Redesigning a small binder for a TonB C-terminal domain, one round at a time

The target, a TonB C-terminal domain-containing protein: MRNFLRAISFLLLFSCQNTTVPAMAEPASKNIDKILPEQTMKLEKRHDSKPKDNKVYSVSEVEILPKFPGGIQKFYAFLKKNYVIPQELMNDEASRGGVFATIKIEKDGSFSEIKILRDIGYGSGKELERVLRLSPNWIPAIKDGNPVRCLYSIPYYVQ
The starting binder, a minibinder of 89 residues: KKKKIKIEVKPKKYLNPYGNGIQPIKILTMRYEDDDDDDDDVYQIAFPGEMNPNEELEDFEYDEEDDEDDLPFDPFDIFMALIRRRFQQ

Predicted complex (target, then binder):
């Protein structure tokens, strides 16, 4: 069953960094005339400062991970301090598991998106979102010496 | 239509900008693939430390067989259990 692992060689190309460039030179003169970007050269051309400021990187793609001020231990202390356990959840001893969210951390360390992907009912996910909105800015992720947007996962086990 | 879930742990070398050493980290990834959609859902968490041999044995993979939309389990139960084990260590 390892044959699909062979496809791993293709995965090696994914090991990151693909600044992606569509280099399909010319093969098919298929209507090449539609590709005369000469006007673009002048209009938006600016010292090629930052070609892809829209991309959101994963933690596997960045060189420096995003960081809550004081580190991950302080982050979970911040969550525990501010999280109010819903009463119904406290009364439901069969409840187990935790809440899972993602945050998009911007280049300035703010969160542009908070998404709850799993909760354990009783508003447990919405409460995590509320607490996350109280967070100070994080130290952003760094790639190639520059701050970048990064998607970061937040598992939280309600005690 | 069918859905595929894969959870795996891979090593990554992390260059510490505050020192001149390479620090090993591990990336735990859950990928949720849907053949009907090109958008895979990918969730990743990084942990410090080197891979040990037992961690590769914890890879998980499931291919849905029936035509139902329901998975017989919540994939986050497995993913979060694996995360929790690493948090406590």
């Amino acid at each position: 069953m390892r044959n699909f692992l062979r496809a791993i060689s293709f995965l090696l190309l994914f090991s990151c960094q693909n600044t992606t460039v569509p280099a399909m030179a010319e093969p098919a003169s298929k209507n090449i005339d539609k590709i005369l970007p000469e006007q673009t050269m002048k209009l938006e051309k600016r010292h090629d400062s930052k070609p892809k400021d829209n991309k959101v990187y994963s933690v596997s793609e960045v060189e420096i991970l995003p960081k809550f001020p004081g580190g991950i231990q302080k982050f979970y202390a911040f969550l525990k301090k501010n999280y109010v356990i819903p009463q119904e959840l406290m009364n439901d001893e069969a409840s187990r598991g935790g809440v899972f969210a993602t945050i998009k951390i911007e280049k300035d360390g703010s969160f542009s998106e908070i998404k709850i992907l799993r909760d354990i009912g009783y508003g447990s996910g919405k409460e995590l979102e509320r607490v996350l909105r109280l967070s100070p800015n994080w130290i952003p992720a760094i790639k190639d010496g520059n701050p970048v947007r990064c998607l970061y996962s937040i598992p939280y086990y309600v005690q | 239509k069918k859905k595929k879930i894969k959870i795996e742990v891979k090593p990554k070398k992390y260059l510490n900008p505050y020192g001149n050493g390479i620090q090993p980290i591990k990336i735990l990834t859950m990928r949720y693939e849907d053949d009907d959609d090109d958008d895979d859902d990918v969730y990743q968490i990084a942990f410090p430390g080197e891979m040990n041999p037992n961690e590769e044995l914890e890879d998980f993979e499931y291919d849905e067989e029936d035509d139902e939309d329901d998975l017989p389990f919540d994939p986050f139960d497995i993913f979060m259990a694996l995360i929790r084990r690493r948090f406590q260590q």

All structures and binding effects described here are computed predictions; nothing was measured.

In the starting model, the binder meets the target along two surfaces. Its strands lie near the target's Ser58 to Leu65, where binder Lys12, Tyr14 and Gln44 make hydrogen bonds. Its second helix covers a greasier area formed by the target's Phe100, Leu117, Pro155 and Tyr157, with binder Phe76, Phe79, Met80 and Phe87 facing it. At the edge of that area, binder Asp74 and Asp77 pair with the target's Arg118. Each round tests a pair of substitutions on the working design, which changes only when a round is predicted to improve it.

Problem: Round 1 is Y43H+R84F. Binder Tyr43, on strand 3, packs against the target's Phe100, Thr102 and Leu117. Binder Arg84, on helix 2, lies on the target's Tyr157 and bonds to it through its backbone. Had the designers chosen this pair, would the binder have held the target more firmly?
Solution: No, less firmly, by prediction, so the starting design remains the working design. Phe84 gains neighbors in the target's Gly98, Pro155 and Tyr156, but His43 only grazes Leu117, and binder Met80 loses Pro155 and Tyr157 as the binder shifts. Histidine is smaller and more polar than tyrosine, which may cost greasy contact.

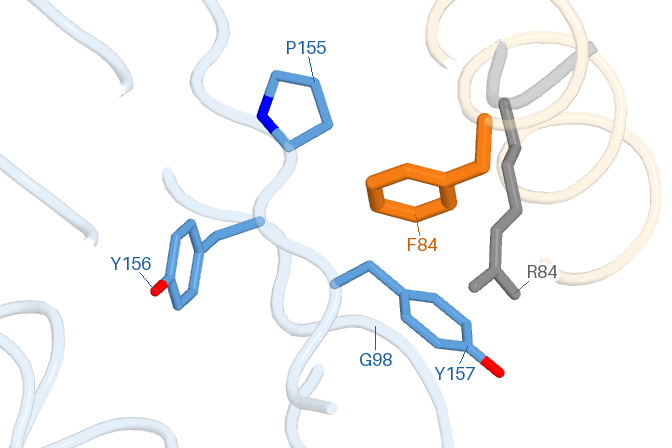
Close-up of R84F, old side chain gray, new one orange, with the target's Gly98, Pro155, Tyr156 and Tyr157 in blue. The close-ups each come from a single predicted structure, whose polar contacts are dashed; the discussion ignores those that don't recur across predictions.

Problem: Round 2 is E50D+F87Y. Binder Glu50, in a loop, has no lasting contact with the target. Binder Phe87, near the end of helix 2, packs on the target's Pro155 and Tyr157. Which way does the predicted affinity move?
Solution: Upward, and the pair joins the working design. Tyr87 now packs on the target's Ile72, Gln73 and Tyr76, while Asp50 still touches nothing. Tyrosine keeps the aromatic ring and adds a polar hydroxyl, which may suit this mixed patch. The two substitutions were not separated, so F87Y is only the likelier source of the gain.

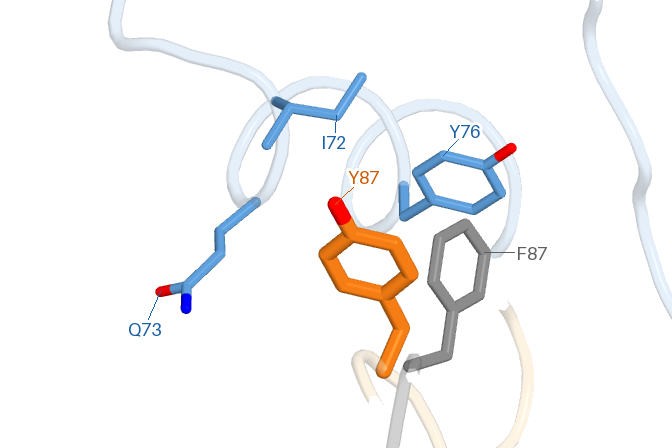
Close-up of F87Y, with the old binder laid onto the new pose and the target's Ile72, Gln73 and Tyr76.

Problem: Round 3 is F76Y+Q88Y. Binder Phe76, on helix 2, packs on the target's Phe100, Leu117 and Arg118. Binder Gln88, in the loop just after, packs on the target's Tyr157 and hydrogen-bonds to its backbone. Is predicted binding lower or higher afterward?
Solution: Much lower; the working design is unchanged. The model cannot place the altered binder reliably, so its contacts cannot explain the fall, nor show which tyrosine matters more.

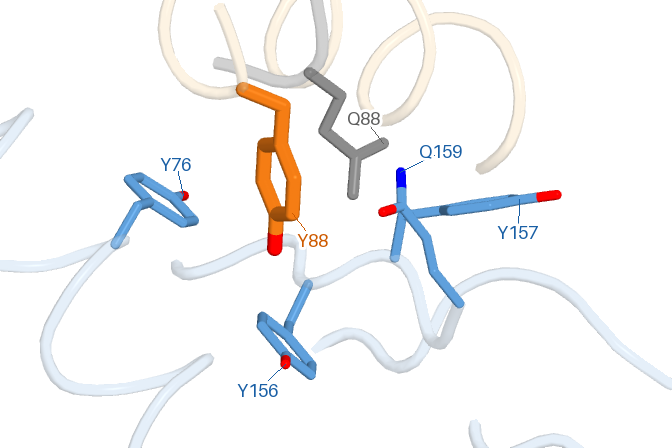
Close-up of Q88Y, with the target's Tyr76, Tyr156, Tyr157 and Gln159.

Problem: Round 4 is P17A+Q23E. Binder Pro17, in a loop, and binder Gln23, on strand 2, both lack a lasting contact in the working design. Does predicted binding survive the pair intact?
Solution: Yes, and it improves, so both substitutions are carried forward. Glu23 forms a salt bridge with the target's Lys67, and Ala17 packs against the same lysine. Opposite charges attract, which probably helps, though the share owed to each substitution is unknown.

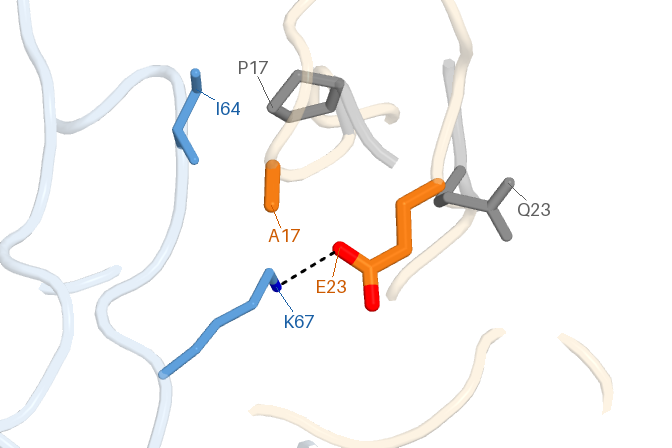
Close-up of P17A and Q23E, with the old binder laid onto the new pose and the target's Ile64 and Lys67.

Problem: Round 5 is Y43A+F76Y. Binder Tyr43 now packs on the target's Leu117, and binder Phe76 on the target's Phe100, Leu117 and Arg118. Choose one label for the pair: beneficial, detrimental or neutral.
Solution: Detrimental, by prediction; the working design stands. Tyr76 keeps all three of the old contacts, while Ala43 touches the target's Phe100 instead of Leu117. Alanine is far smaller than tyrosine, so lost bulk at 43 is a plausible cause.

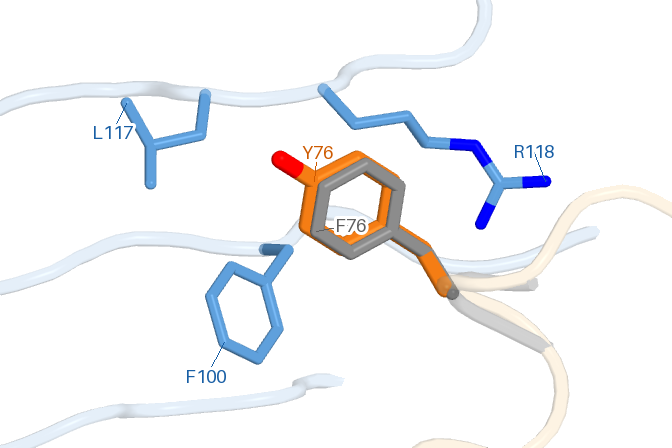
Close-up of F76Y, with the old binder laid onto the new pose and the target's Phe100, Leu117 and Arg118.

Problem: Round 6 is F76M+Y87M, both on helix 2. Binder Phe76 packs on the target's Phe100, Leu117 and Arg118; binder Tyr87 packs on the target's Ile72, Gln73 and Tyr76. Suppose both were present. Would this be a poorer binder?
Solution: Yes, a poorer one, the model suggests, and the pair is dropped. Met76 loses Leu117. Met87 keeps Tyr76 and picks up the target's Tyr157, but gives up Ile72 and Gln73 as the pose shifts. Methionine has no aromatic ring, which may matter at either position.

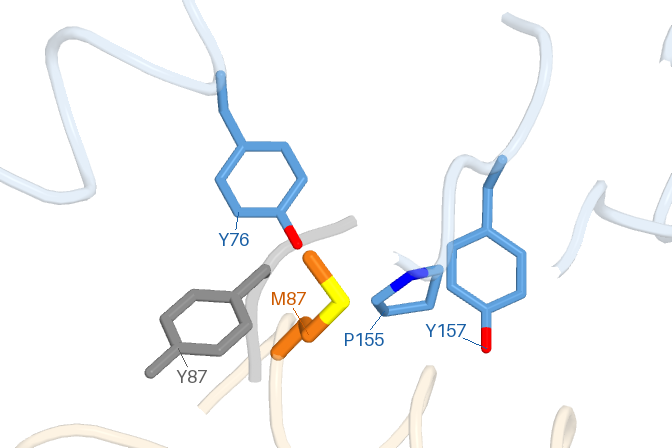
Close-up of Y87M, with the old binder laid onto the new pose and the target's Tyr76, Pro155 and Tyr157.

Problem: Round 7 is Q44N+F79L. Binder Gln44, on strand 3, hydrogen-bonds to the target's Ser58 and Ser60 and, through its backbone, to Ser153. Binder Phe79, on helix 2, packs on the target's Phe100 and Pro155. Would this pair have made the binder hold on more firmly?
Solution: No, far less firmly, by prediction, and the working design stays. Asn44 keeps only the backbone bond to Ser153, and Leu79 only Pro155. Binder Asp77 also loses its salt bridge with the target's Arg118. Asparagine is shorter than glutamine, which may leave the serines out of reach.

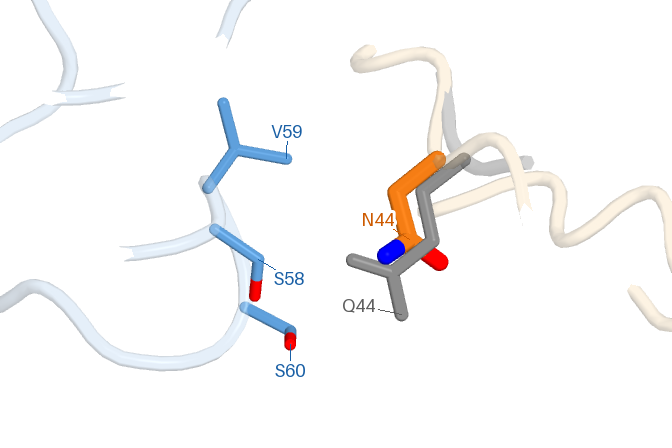
Close-up of Q44N, with the target's Ser58, Val59 and Ser60.

Problem: Round 8 is L15K+P48H. Binder Leu15, on strand 1, pairs backbone to backbone with the target's Glu63 and packs on Ile64. Binder Pro48, on strand 3, has no lasting contact. In which direction does the predicted affinity go?
Solution: Sharply downward; neither substitution is kept. Lys15 still packs on Ile64 but loses the backbone pairing, while His48 gains the target's Ile72. A charged lysine is a poor match for greasy isoleucine, a likely part of the loss.

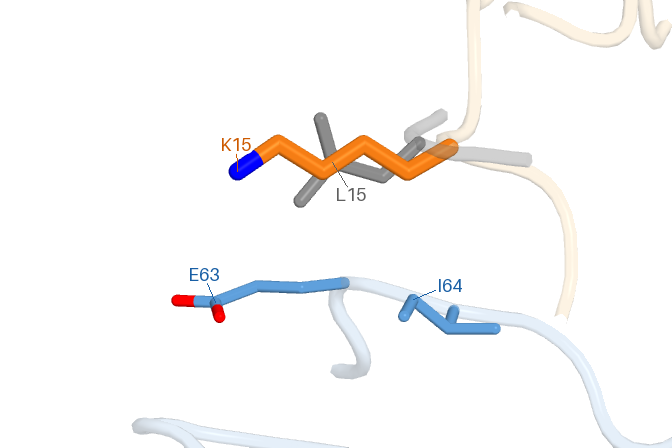
Close-up of L15K, with the target's Glu63 and Ile64.

Problem: Round 9 is Q44N+E55D. Binder Gln44 bonds to the target's Ser58, Ser60 and Ser153 as before; binder Glu55, on helix 1, has no lasting contact. Is predicted binding lower or higher with the pair?
Solution: Much lower, so the working design holds its place. Asn44 retains only the bond to Ser58. Asp55, like Glu55, touches nothing, so suspicion falls on the shorter side chain at 44, though the pair was not split.

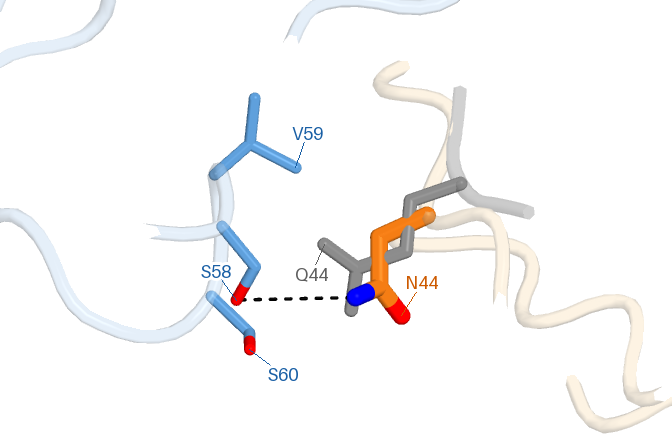
Close-up of Q44N, with the old binder laid onto the new pose and the target's Ser58, Val59 and Ser60.

Problem: Round 10 is Q44N+A46P, both on strand 3. Binder Gln44 has its three serine bonds, and binder Ala46 only brushes the target's Leu65. Does predicted binding come through intact?
Solution: No, it weakens greatly, and the pair is set aside. Pro46 packs on the target's Leu65 and Tyr152, but Asn44 makes no firm contact at all. Proline lacks the backbone hydrogen that strands use for pairing, so it may add to the harm.

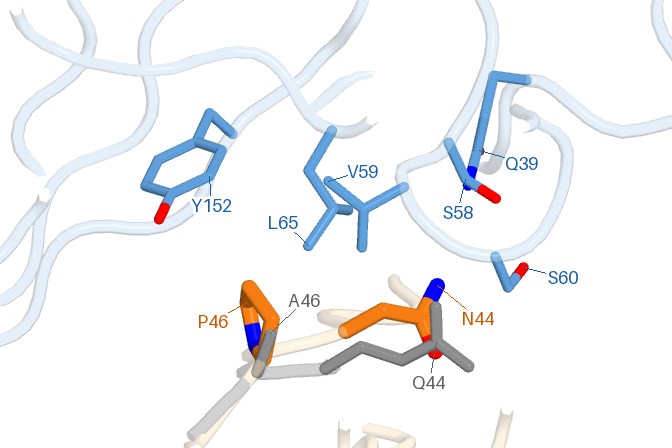
Close-up of Q44N and A46P, with the target's Gln39, Ser58, Val59, Ser60, Leu65 and Tyr152.

Problem: Round 11 is F76Q+R86S, both on helix 2. Binder Phe76 packs on the target's Phe100, Leu117 and Arg118, while binder Arg86 just grazes Gln73. Beneficial, detrimental or neutral?
Solution: Strongly detrimental, by prediction; the working design remains. Gln76 leaves all three old partners for the target's Gly97, Ser86 touches nothing, and the pose shifts. Putting a polar side chain in place of a greasy ring probably hurts here.

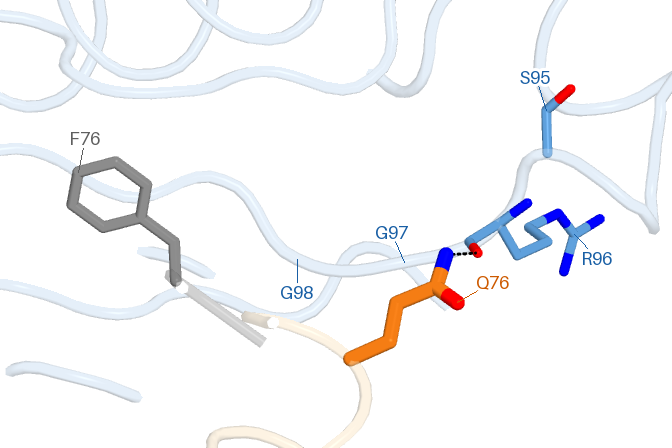
Close-up of F76Q, with the old binder laid onto the new pose and the target's Ser95, Arg96, Gly97 and Gly98.

Problem: Round 12 is E64V+F79M. Binder Glu64, in a loop, has no lasting contact; binder Phe79 packs on the target's Phe100 and Pro155. Suppose both were present. Would the binder become a poorer one?
Solution: Yes, a much poorer one in the model, and neither is adopted. Val64 touches nothing. Met79 keeps Phe100 but loses Pro155, and the pose shifts. The loss of phenylalanine's aromatic ring is a reasonable suspect.

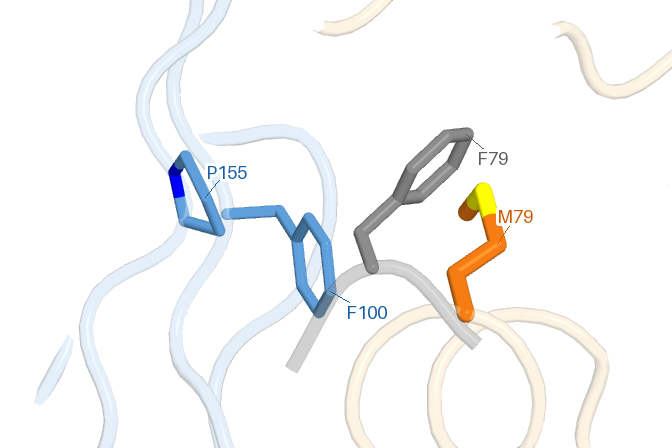
Close-up of F79M, with the target's Phe100 and Pro155.

Problem: Round 13 is N16P+R84N. Binder Asn16, in a loop, grazes the target's Ile64. Binder Arg84 now hydrogen-bonds to the target's Tyr157 and packs on it. Would the binder have gripped more firmly with this pair?
Solution: No, far less firmly, by prediction, and the working design is untouched. Pro16 still only grazes Ile64. Asn84 stays against Tyr157 but bonds to the target's Gln159 instead, and binder Tyr14 loses several contacts as the pose shifts. Asparagine is shorter than arginine and uncharged, so it may be a poor stand-in.

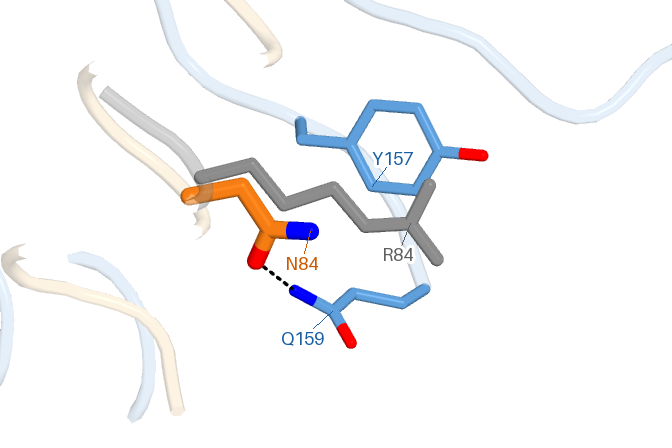
Close-up of R84N, with the target's Tyr157 and Gln159.

Problem: Round 14 is I83R+R84K, side by side on helix 2. Binder Ile83 packs on the target's Tyr76 and Pro155; binder Arg84 bonds to and packs on Tyr157. Which way does predicted affinity move?
Solution: Steeply downward, so the pair is not carried on. Arg83 keeps both neighbors and even gains a hydrogen bond to Tyr76, yet Lys84 barely meets Tyr157. The charge brought in at 83, where a greasy side chain sat, may be costly.

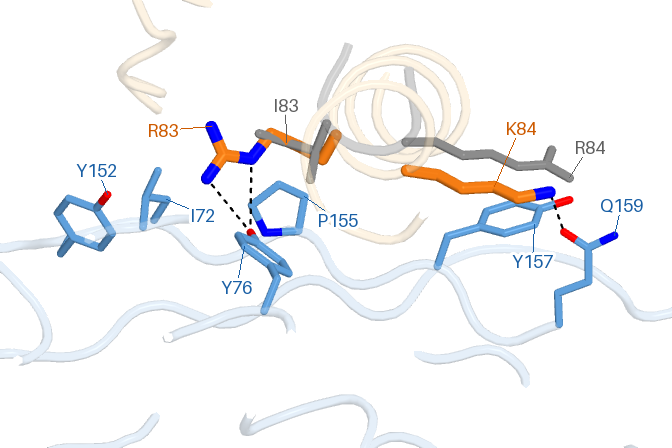
Close-up of I83R and R84K, with the target's Ile72, Tyr76, Tyr152, Pro155, Tyr157 and Gln159.

Problem: Round 15 is D74T+Q88E, both in loops. Binder Asp74 forms a salt bridge with the target's Arg118. Binder Gln88 packs on the target's Tyr76, Tyr156 and Tyr157 and hydrogen-bonds to the backbone of Tyr157. Is predicted binding higher or lower after the change?
Solution: Much lower; the working design does not change. Thr74 only brushes Arg118, and Glu88 has no lasting contact. Threonine carries no charge to pair with arginine, a probable part of the loss.

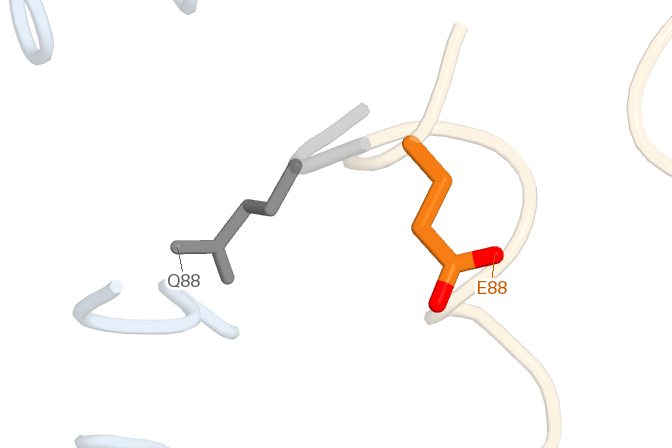
Close-up of Q88E, with the old binder laid onto the new pose; no target residue is close enough to be drawn.

Problem: Round 16 is Q44D+Y87L. Binder Gln44 bonds to the target's Ser58, Ser60 and Ser153, and binder Tyr87 packs on Ile72, Gln73 and Tyr76. Does predicted binding survive?
Solution: No, it weakens greatly, and both substitutions are left out. Asp44 keeps every one of those bonds, so its contacts do not explain the result. Leu87 swaps its three neighbors for the target's Tyr157, and the missing aromatic ring may matter.

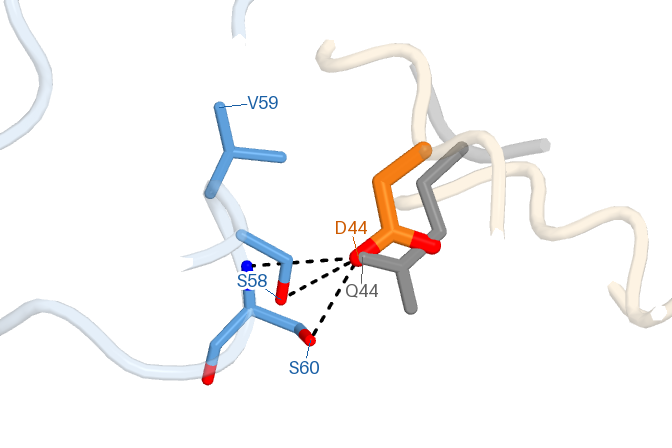
Close-up of Q44D, with the target's Ser58, Val59 and Ser60.

Problem: Round 17 is L15F+R84E. Binder Leu15 pairs with the backbone of the target's Glu63 and packs on Ile64; binder Arg84 bonds to and packs on Tyr157. Which label fits: beneficial, detrimental or neutral?
Solution: Strongly detrimental, by prediction, and the working design stands. Phe15 keeps both of leucine's contacts. Glu84 still packs on Tyr157 but loses the hydrogen bond, and it reverses arginine's charge, so it is the likelier culprit.

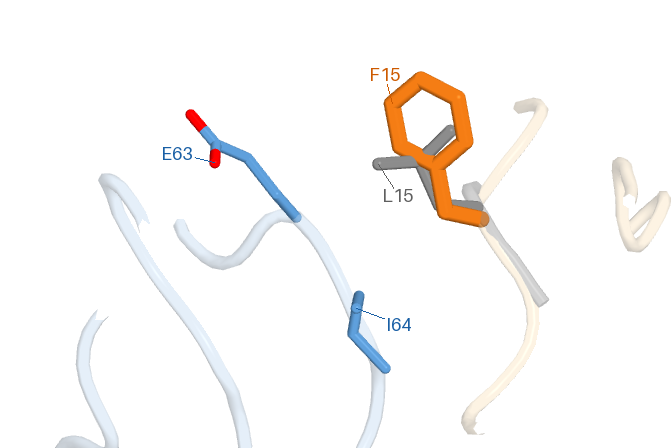
Close-up of L15F, with the target's Glu63 and Ile64.

The best design is therefore the start plus E50D+F87Y and P17A+Q23E, predicted to bind far better than the starting binder: KKKKIKIEVKPKKYLNAYGNGIEPIKILTMRYEDDDDDDDDVYQIAFPGDMNPNEELEDFEYDEEDDEDDLPFDPFDIFMALIRRRYQQ

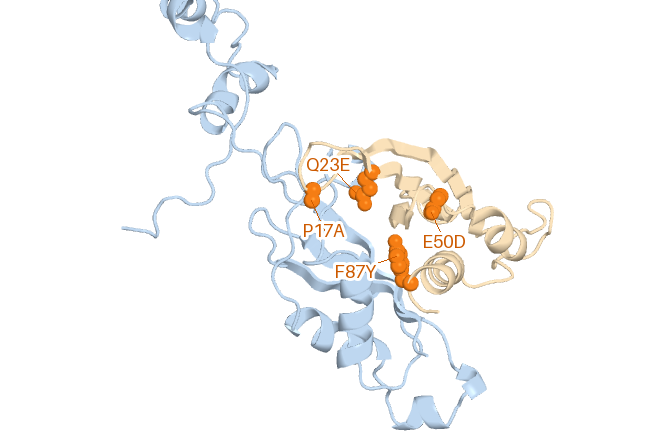
The whole final complex, target pale blue and binder pale orange, with the side chains that differ from the start as orange spheres.

What does this target want from a binder? The predictions favor a greasy, largely aromatic helix face. Phenylalanine at 76 and 79 outlasts every replacement tried, and isoleucine at 83 outlasts arginine. At 87, tyrosine is favored over phenylalanine, methionine and leucine, beside the target's Ile72, Gln73 and Tyr76. On strand 3, a large aromatic at 43 is preferred to histidine or alanine.

Polar positions look just as particular. Glutamine at 44, facing the target's serines, is favored over asparagine and aspartate, even though aspartate keeps the bonds. Arginine at 84 is favored over phenylalanine, asparagine, lysine and glutamate, and glutamine at 88 over tyrosine and glutamate. Negative charge seems useful where the target is positive: at 23 near Lys67, and at 74 near Arg118. Leucine at 15 is preferred to lysine or phenylalanine.

The things to avoid, then, are polar or charged side chains on the greasy helix face, shortened side chains at 44, and the loss of acids that pair with the target's basic residues. Because substitutions always came in pairs, each of these lessons is a well-supported suspicion at best, not an isolated effect.